The target is endoribonuclease YbeY from Betaproteobacteria.

Target sequence: MAAPGSALAIQRASRARHIPTDRMLRAWARAALGRKANVTLRYVAEAEGQRLNREFRGKDYATNVLTFVYEGGPGLSGDVVICAPVVAREAREQGKEVAAHHAHLLVHGLLHLQGFDHERNAEAERMEARERAILRRLGFGDPY

Starting minibinder sequence: MDEEFTDEDQRIELAIQILQKMKEDVIEIMKTADLSDDEYEVLADIQQKIDEMIFNLIVDNNL

Here is the predicted structure of the unmutated complex.
Amino acid sequence: MAAPGSALAIQRASRARHIPTDRMLRAWARAALGRKANVTLRYVAEAEGQRLNREFRGKDYATNVLTFVYEGGPGLSGDVVICAPVVAREAREQGKEVAAHHAHLLVHGLLHLQGFDHERNAEAERMEARERAILRRLGFGDPY
Amino acid sequence: MDEEFTDEDQRIELAIQILQKMKEDVIEIMKTADLSDDEYEVLADIQQKIDEMIFNLIVDNNL
């Protein structure tokens, strides 16, 4: 039987509490990947998140999720970097479920890796609709 | 004789419904109460455990 061919490597470079289990993260990623992909999911602490956002986006603060697409052959590869302390802080400040916020940011990052975009209204509406569908399938509410 | 597939599915679904209700109550407290950092962390720990239990029940039973 043919496997989907996708792989998720999980790196935990943060001591933040409440990062979801590997089993949950793999299931969420499987739901979000519509094509063959090799993805590294890296959870980082605030200092590394700030350094990466400064280096690659020119912003001197840690952001919740960064995505990096590598040059592709027939398969997609890239990194999704989630700053776990930022996610925890945002969940508390916004009254969101911690697991739901992690799931949303992972799905969001994976859709970006697959070429979805949210810079224009029509593209944002399509991406948000796909995010909602995936999160609902996973048992989460509307992130928007 | 003891292993009716339908009866076990119903108990698992009921357990999930109970856990979802508990999660909703925890979430409501976390949104509305003026919690200390320690109190918040206890509730967040409880929420995380409930999420793990729901996830495992769903996956382990192909729901």

All structures and outcomes here are computed predictions rather than measurements, so real binding may differ.

## Candidate 1: Lys23 and Asp60

Problem: How does K23L/D60S, which removes a charge from each binder helix, compare with the starting parent sequence?

Solution: It is strongly disfavored by the calculation. In the parent, binder Lys23 forms a salt bridge with target Glu97, and binder Asp60 forms another with target Arg23. Neither replacement can supply that charge pairing, a plausible cause, but the candidate cannot be placed reliably on the target, so its contacts are unknown.

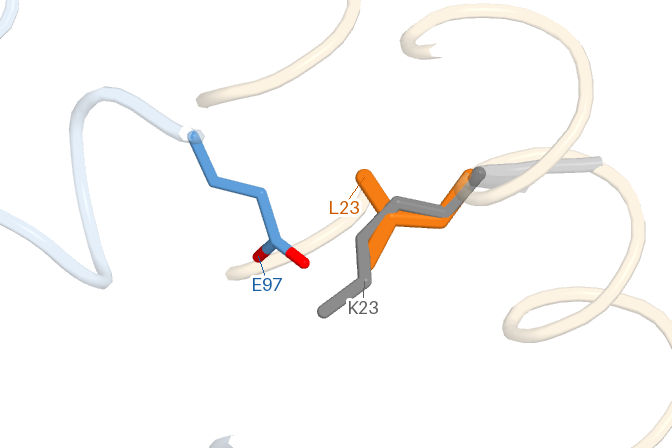
K23L near target Glu97, overlaid on the parent's pose, with the old side chain gray, the new one orange and the target blue. These views use one predicted model apiece and draw its polar contacts as dashes; the text counts only contacts that most of the models share.

## Candidate 2: Ile27

Problem: What does I27H, a polar ring in place of a hydrocarbon in the binder's first helix, do?

Solution: The calculation favors it, and it becomes the parent sequence. Ile27 simply rests against target Glu97. His27 lies against both Lys96 and Glu97 and hydrogen bonds to the backbone of target Gly95. This target loop seems to suit a side chain that combines packing with a polar contact.

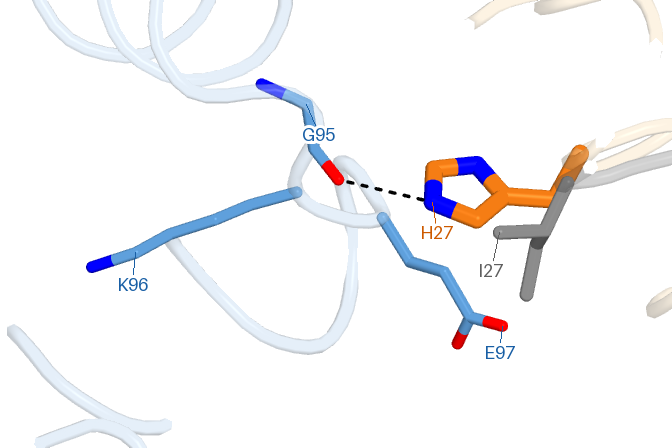
I27H beside target Gly95, Lys96 and Glu97.

## Candidate 3: Gln10

Problem: Does Q10K, which adds a positive charge early in the first helix, matter?

Solution: The calculation is indifferent, and the parent stays. Neither glutamine nor lysine holds a lasting contact with the target here, so the charge presumably has no partner.

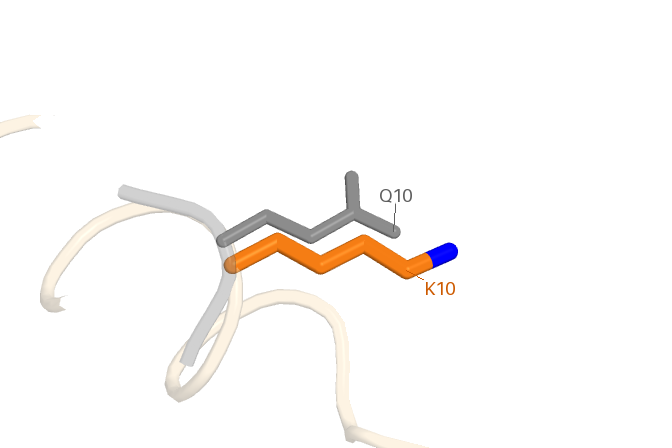
Q10K, with no target residue near enough to show.

## Candidate 4: Lys23 and Val59

Problem: How does K23R/V59E, with a substitution in each helix, fare?

Solution: It comes out about even and is not kept. Arginine at binder position 23 preserves lysine's salt bridge with target Glu97. Binder Glu59 leans on the target's Arg23 as valine does, without turning its charge into a new salt bridge.

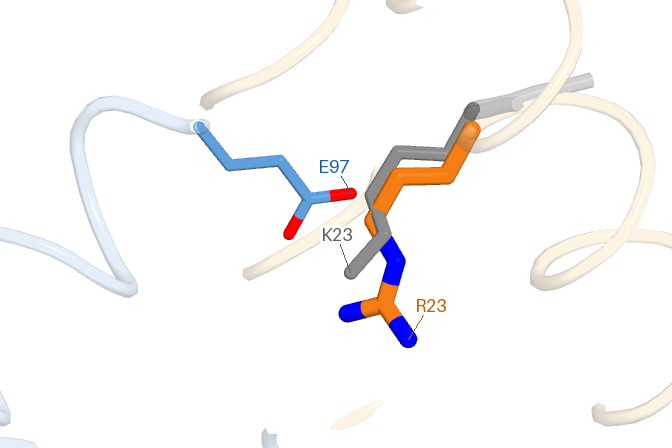
K23R beside target Glu97.

## Candidate 5: Gln48 and Asp51

Problem: What happens when Q48M/D51V makes the middle of the second helix more hydrophobic?

Solution: The pair is favored by the calculation and joins His27 in the parent sequence. Binder Gln48 touches target His18 and hydrogen bonds to the Ile19 backbone. Met48 gives up that bond but reaches across a largely nonpolar target patch of His18, Pro20, Met24, Val98 and Ala99. Binder Val51 keeps aspartate's contact with Ala99 while removing a negative charge near target Glu97.

Elsewhere, binder Tyr40 gains a hydrogen bond to the target's Arg92 backbone, and binder Asp45 loses one to His18. Broader packing and reduced repulsion are both reasonable explanations, but neither substitution is tested alone.

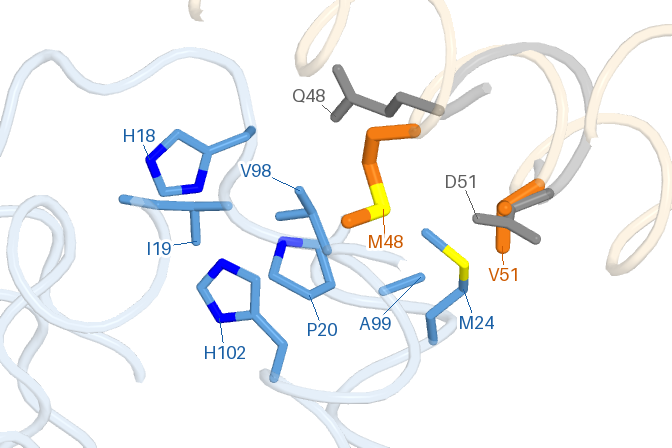
Q48M/D51V among target residues including His18, Pro20, Met24, Val98 and Ala99.

## Candidate 6: Asp60

Problem: What does D60S, near the end of the second helix, do by itself?

Solution: The calculation disfavors it. Ser60 makes no lasting contact to replace the salt bridge with target Arg23, and binder Val59 loses touch with that arginine too. The charge pair probably holds this end of the helix against the target.

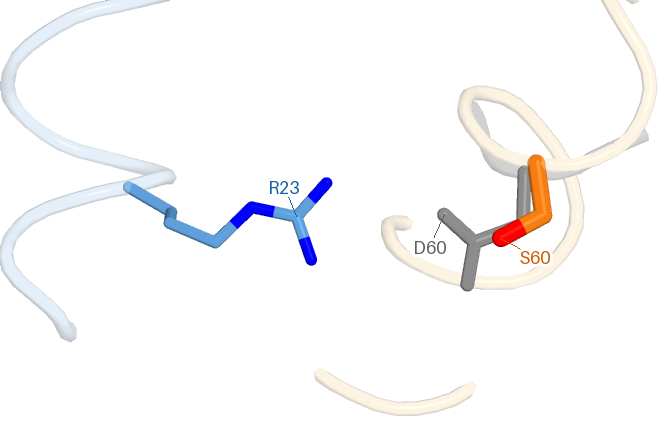
D60S beside target Arg23.

## Candidate 7: Isoleucine at 41

Problem: How does E41I, trading an acid for a branched hydrocarbon in the second helix, compare?

Solution: Little changes, and Glu41 stays. Although it pairs with target Arg17 in the starting design, in the current parent it only grazes target His18 and Ala88. Isoleucine does the same.

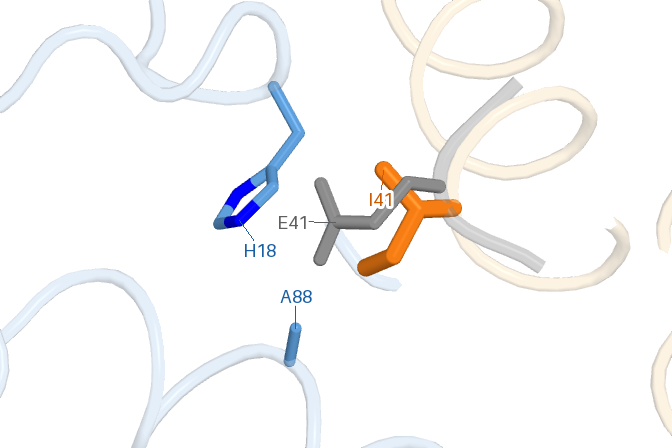
E41I near target His18 and Ala88.

## Candidate 8: His27 and Gln47

Problem: What comes of H27Y/Q47K, with a larger ring in the first helix and a positive charge in the second?

Solution: This pair is heavily disfavored. Tyr27 keeps the hydrogen bond to target Gly95 but loses histidine's packing against Lys96 and Glu97. Lys47 still touches target Glu97, yet forms no salt bridge and lacks glutamine's hydrogen bond to the target's Val98 backbone. Binder Lys31 also loses contact with Gly95. The fit along this loop appears to loosen, though either substitution could be responsible.

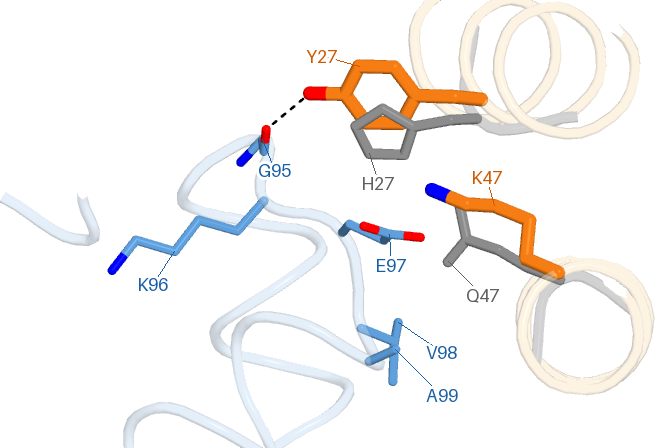
H27Y/Q47K along the target stretch from Gly95 to Ala99.

## Candidate 9: Tyr40 and Phe55

Problem: How does Y40S/F55Y, removing one ring from the second helix and adding a hydroxyl to another, fare?

Solution: The calculation strongly disfavors it. Ser40 still touches and hydrogen bonds to target Arg92, but tyrosine's bond to that residue's backbone is gone. Tyr55 retains phenylalanine's contacts with target Arg23 and Met24 while losing Ala27. A hydroxyl may sit poorly in that nonpolar spot, though its effect cannot be separated from that of Y40S.

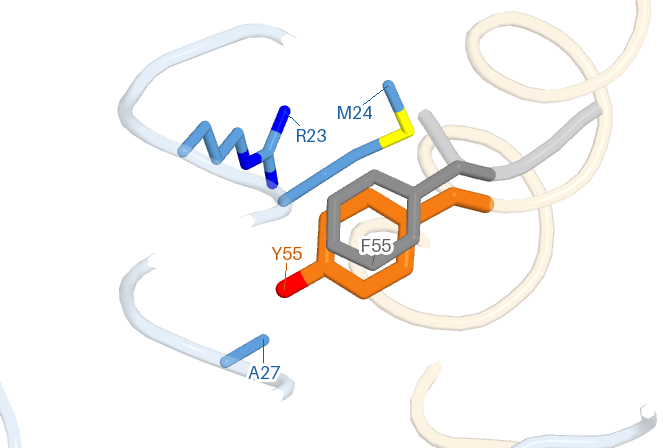
F55Y beside target Arg23, Met24 and Ala27.

## Candidate 10: Phe55 and Asp60

Problem: What about F55W/D60N, which enlarges a ring and neutralizes an acid late in the second helix?

Solution: It is disfavored by a wide margin. Like tyrosine, Trp55 touches target Arg23 and Met24 but misses Ala27. Asn60 only brushes Arg23, with no salt bridge, and binder Val59 loses its contact there. D60S already suggests that losing this charge is costly, and the bulkier ring may add to the cost.

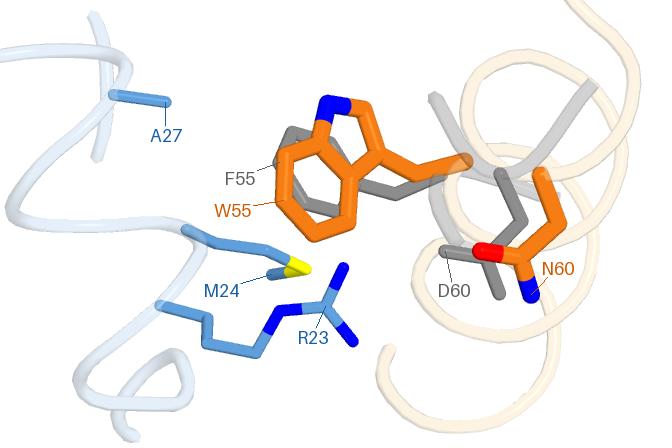
F55W/D60N with target Arg23, Met24 and Ala27.

## Candidate 11: Ser36

Problem: Does S36Q, a longer side chain in the loop between the binder's helices, make a difference?

Solution: The result is essentially a tie, so Ser36 remains. Both residues only skim target Arg92, and glutamine's extra reach finds no new partner.

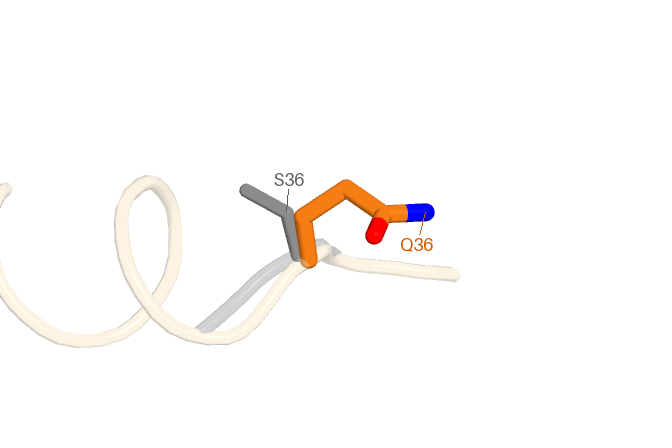
S36Q, with no target residue close enough to appear.

## Candidate 12: Tyrosine at 41

Problem: What does an aromatic ring do in the second helix when introduced by E41Y?

Solution: It is neither favored nor disfavored, and is not carried forward. Tyr41 settles against target Ala88, which glutamate hardly reaches. This added contact apparently contributes too little to matter.

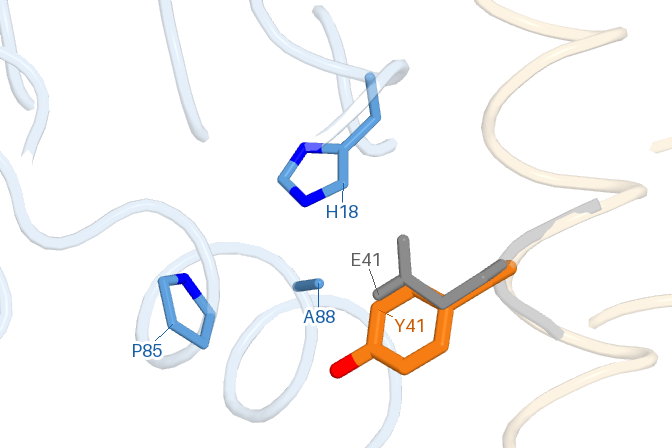
E41Y near target His18, Pro85 and Ala88.

## Candidate 13: Asn56

Problem: How does N56W, swapping a small amide for a large ring late in the second helix, turn out?

Solution: The calculation disfavors it sharply. Asn56 hydrogen bonds to target Arg23, whereas Trp56 merely lies against it, and binder Val59 loses its contact with the same residue. Tryptophan has no side-chain oxygen to accept arginine's hydrogen bond, and its bulk may also disturb the local fit.

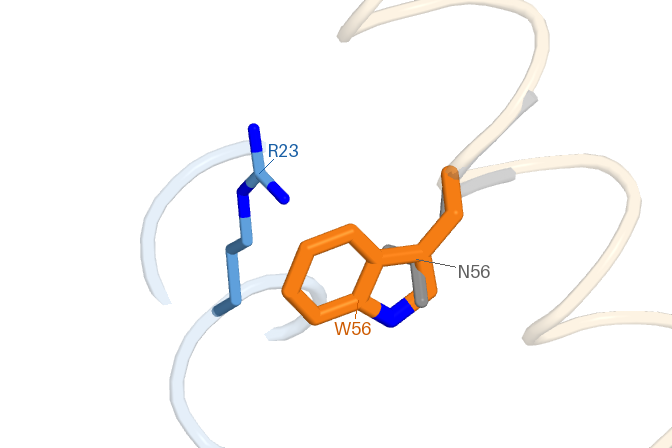
N56W beside target Arg23.

## Candidate 14: Tyr40 and Val59

Problem: What follows from Y40F/V59I, two conservative substitutions in the second helix?

Solution: The candidate is about level with the parent sequence, which stays. Phe40 loses the hydrogen bond to the target's Arg92 backbone but keeps the packing there and adds target Ala88 and Val98, while binder Met48 loses Val98. Ile59 meets target Arg23 as valine does. Gains and losses may cancel, and the tyrosine hydroxyl looks dispensable in this setting.

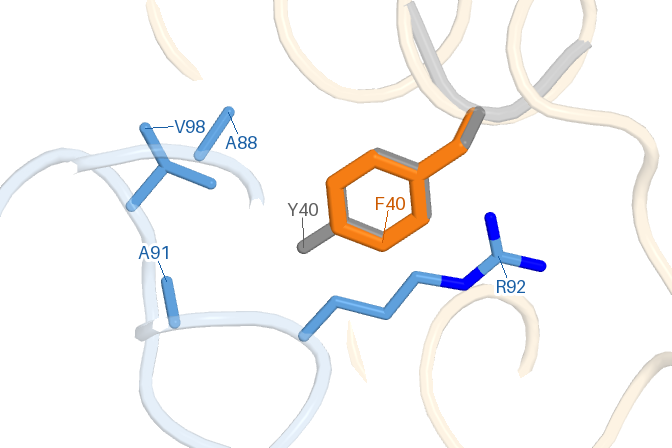
Y40F among target Ala88, Ala91, Arg92 and Val98.

## Candidate 15: Leu35 and Tyr40

Problem: How does L35W/Y40L, adding a ring to the binder's loop and removing one from the second helix, compare?

Solution: It is disfavored by the calculation. The backbone of Leu35 hydrogen bonds to target Arg92, but Trp35 makes only glancing contact. Leu40 stays against Arg92 without tyrosine's hydrogen bond, and binder Lys31 loses target Gly95. A looser hold around Arg92 is a likely explanation, with the blame unresolved between the two substitutions.

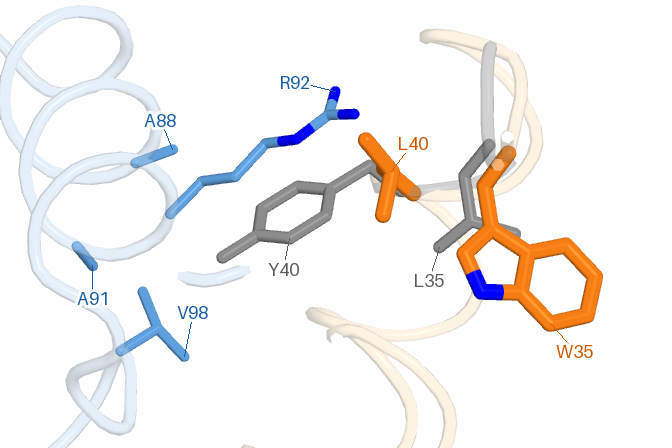
L35W/Y40L near target Ala88, Ala91, Arg92 and Val98.

## Candidate 16: Ala44

Problem: What happens when A44Y puts a large side chain at a small position in the second helix?

Solution: The calculation disfavors the substitution. Ala44 scarcely reaches target His18 and Val98. Tyr44 presses against both, plus target Ala88, and hydrogen bonds to target His102. However, binder Met48 loses its contact with His18. Crowding is possible, but the contacts, which mostly look like gains, do not clearly explain the result.

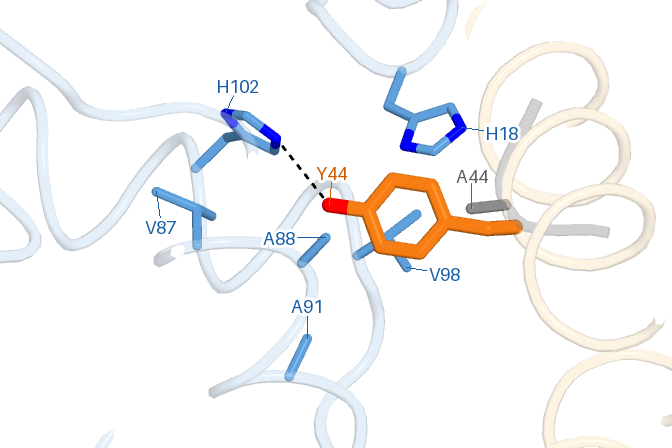
A44Y among target residues including His18, Ala88, Val98 and His102.

## Candidate 17: Asp37

Problem: What is the effect of D37L, which removes a charge at the start of the second helix?

Solution: The prediction hardly moves, and Asp37 is retained. Its salt bridge with target Arg92 gives way to a faint touch from leucine. That bridge seems to add little, perhaps because binder Leu35 and Tyr40 also engage the arginine.

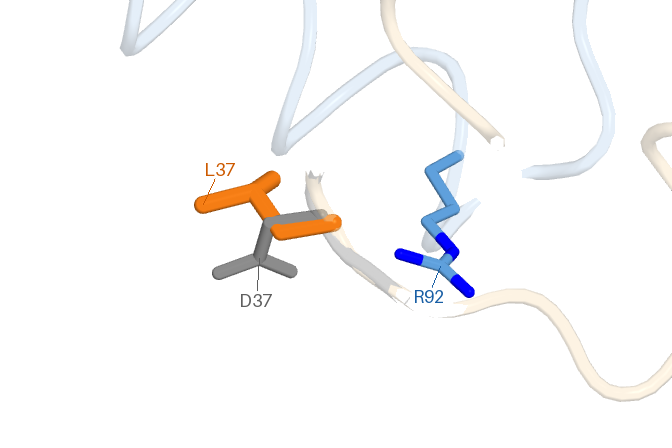
D37L beside target Arg92.

## Candidate 18: Asp45

Problem: How does D45P, a proline within the second helix, fare?

Solution: The calculation shows no real preference, so the parent stands. Both aspartate and proline rest against target Arg17. Proline often disrupts helices, and the contacts do not reveal why no penalty appears here.

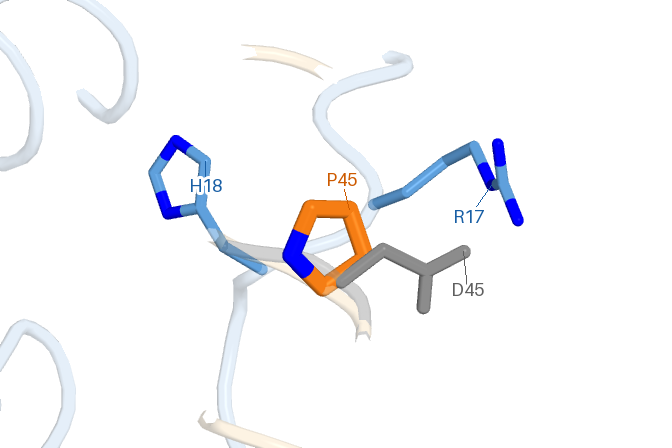
D45P near target Arg17 and His18.

## What the predictions favor

The best design is candidate 5, which carries I27H/Q48M/D51V. It is strongly favored over the starting design, and its interface is predicted with confidence.

Final sequence: MDEEFTDEDQRIELAIQILQKMKEDVHEIMKTADLSDDEYEVLADIQMKIVEMIFNLIVDNNL

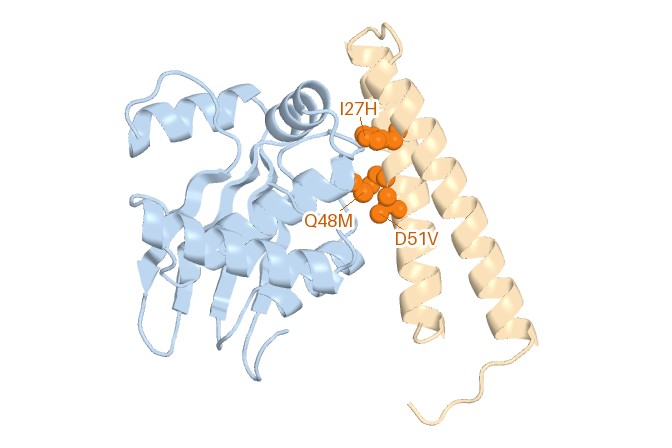
The final complex, with the target pale blue, the binder pale orange and the I27H/Q48M/D51V side chains as orange spheres.

At the center of the interface, the predictions favor nonpolar side chains at binder positions 48 and 51, taken together. Methionine spans the target patch around Pro20, Met24 and Val98, while valine covers Ala99 without placing an acid near Glu97. Along the target stretch from Gly95 to Val98, they favor polar partners: histidine at binder position 27 and glutamine at 47 for backbone hydrogen bonds, with lysine or arginine at 23 facing Glu97.

The target's Arg23 and Arg92 appear to have different needs. For Arg23, the predictions prefer a negative charge at binder position 60 and a small hydrogen bond acceptor at 56, with binder Phe55 alongside reaching target Ala27. At Arg92, the salt bridge from binder Asp37 looks optional, while Leu35 and an aromatic ring at 40 are the safer choices. The evidence for positions 23, 35, 40, 47 and 55 comes only from paired substitutions.

The predictions argue against removing the charge at binder position 60 or placing bulky rings at 44 and 56, and more tentatively against enlarging the rings at 27 and 55. Positions 10, 36, 41, 45 and 59 tolerate the substitutions tried, but show no predicted gain from them.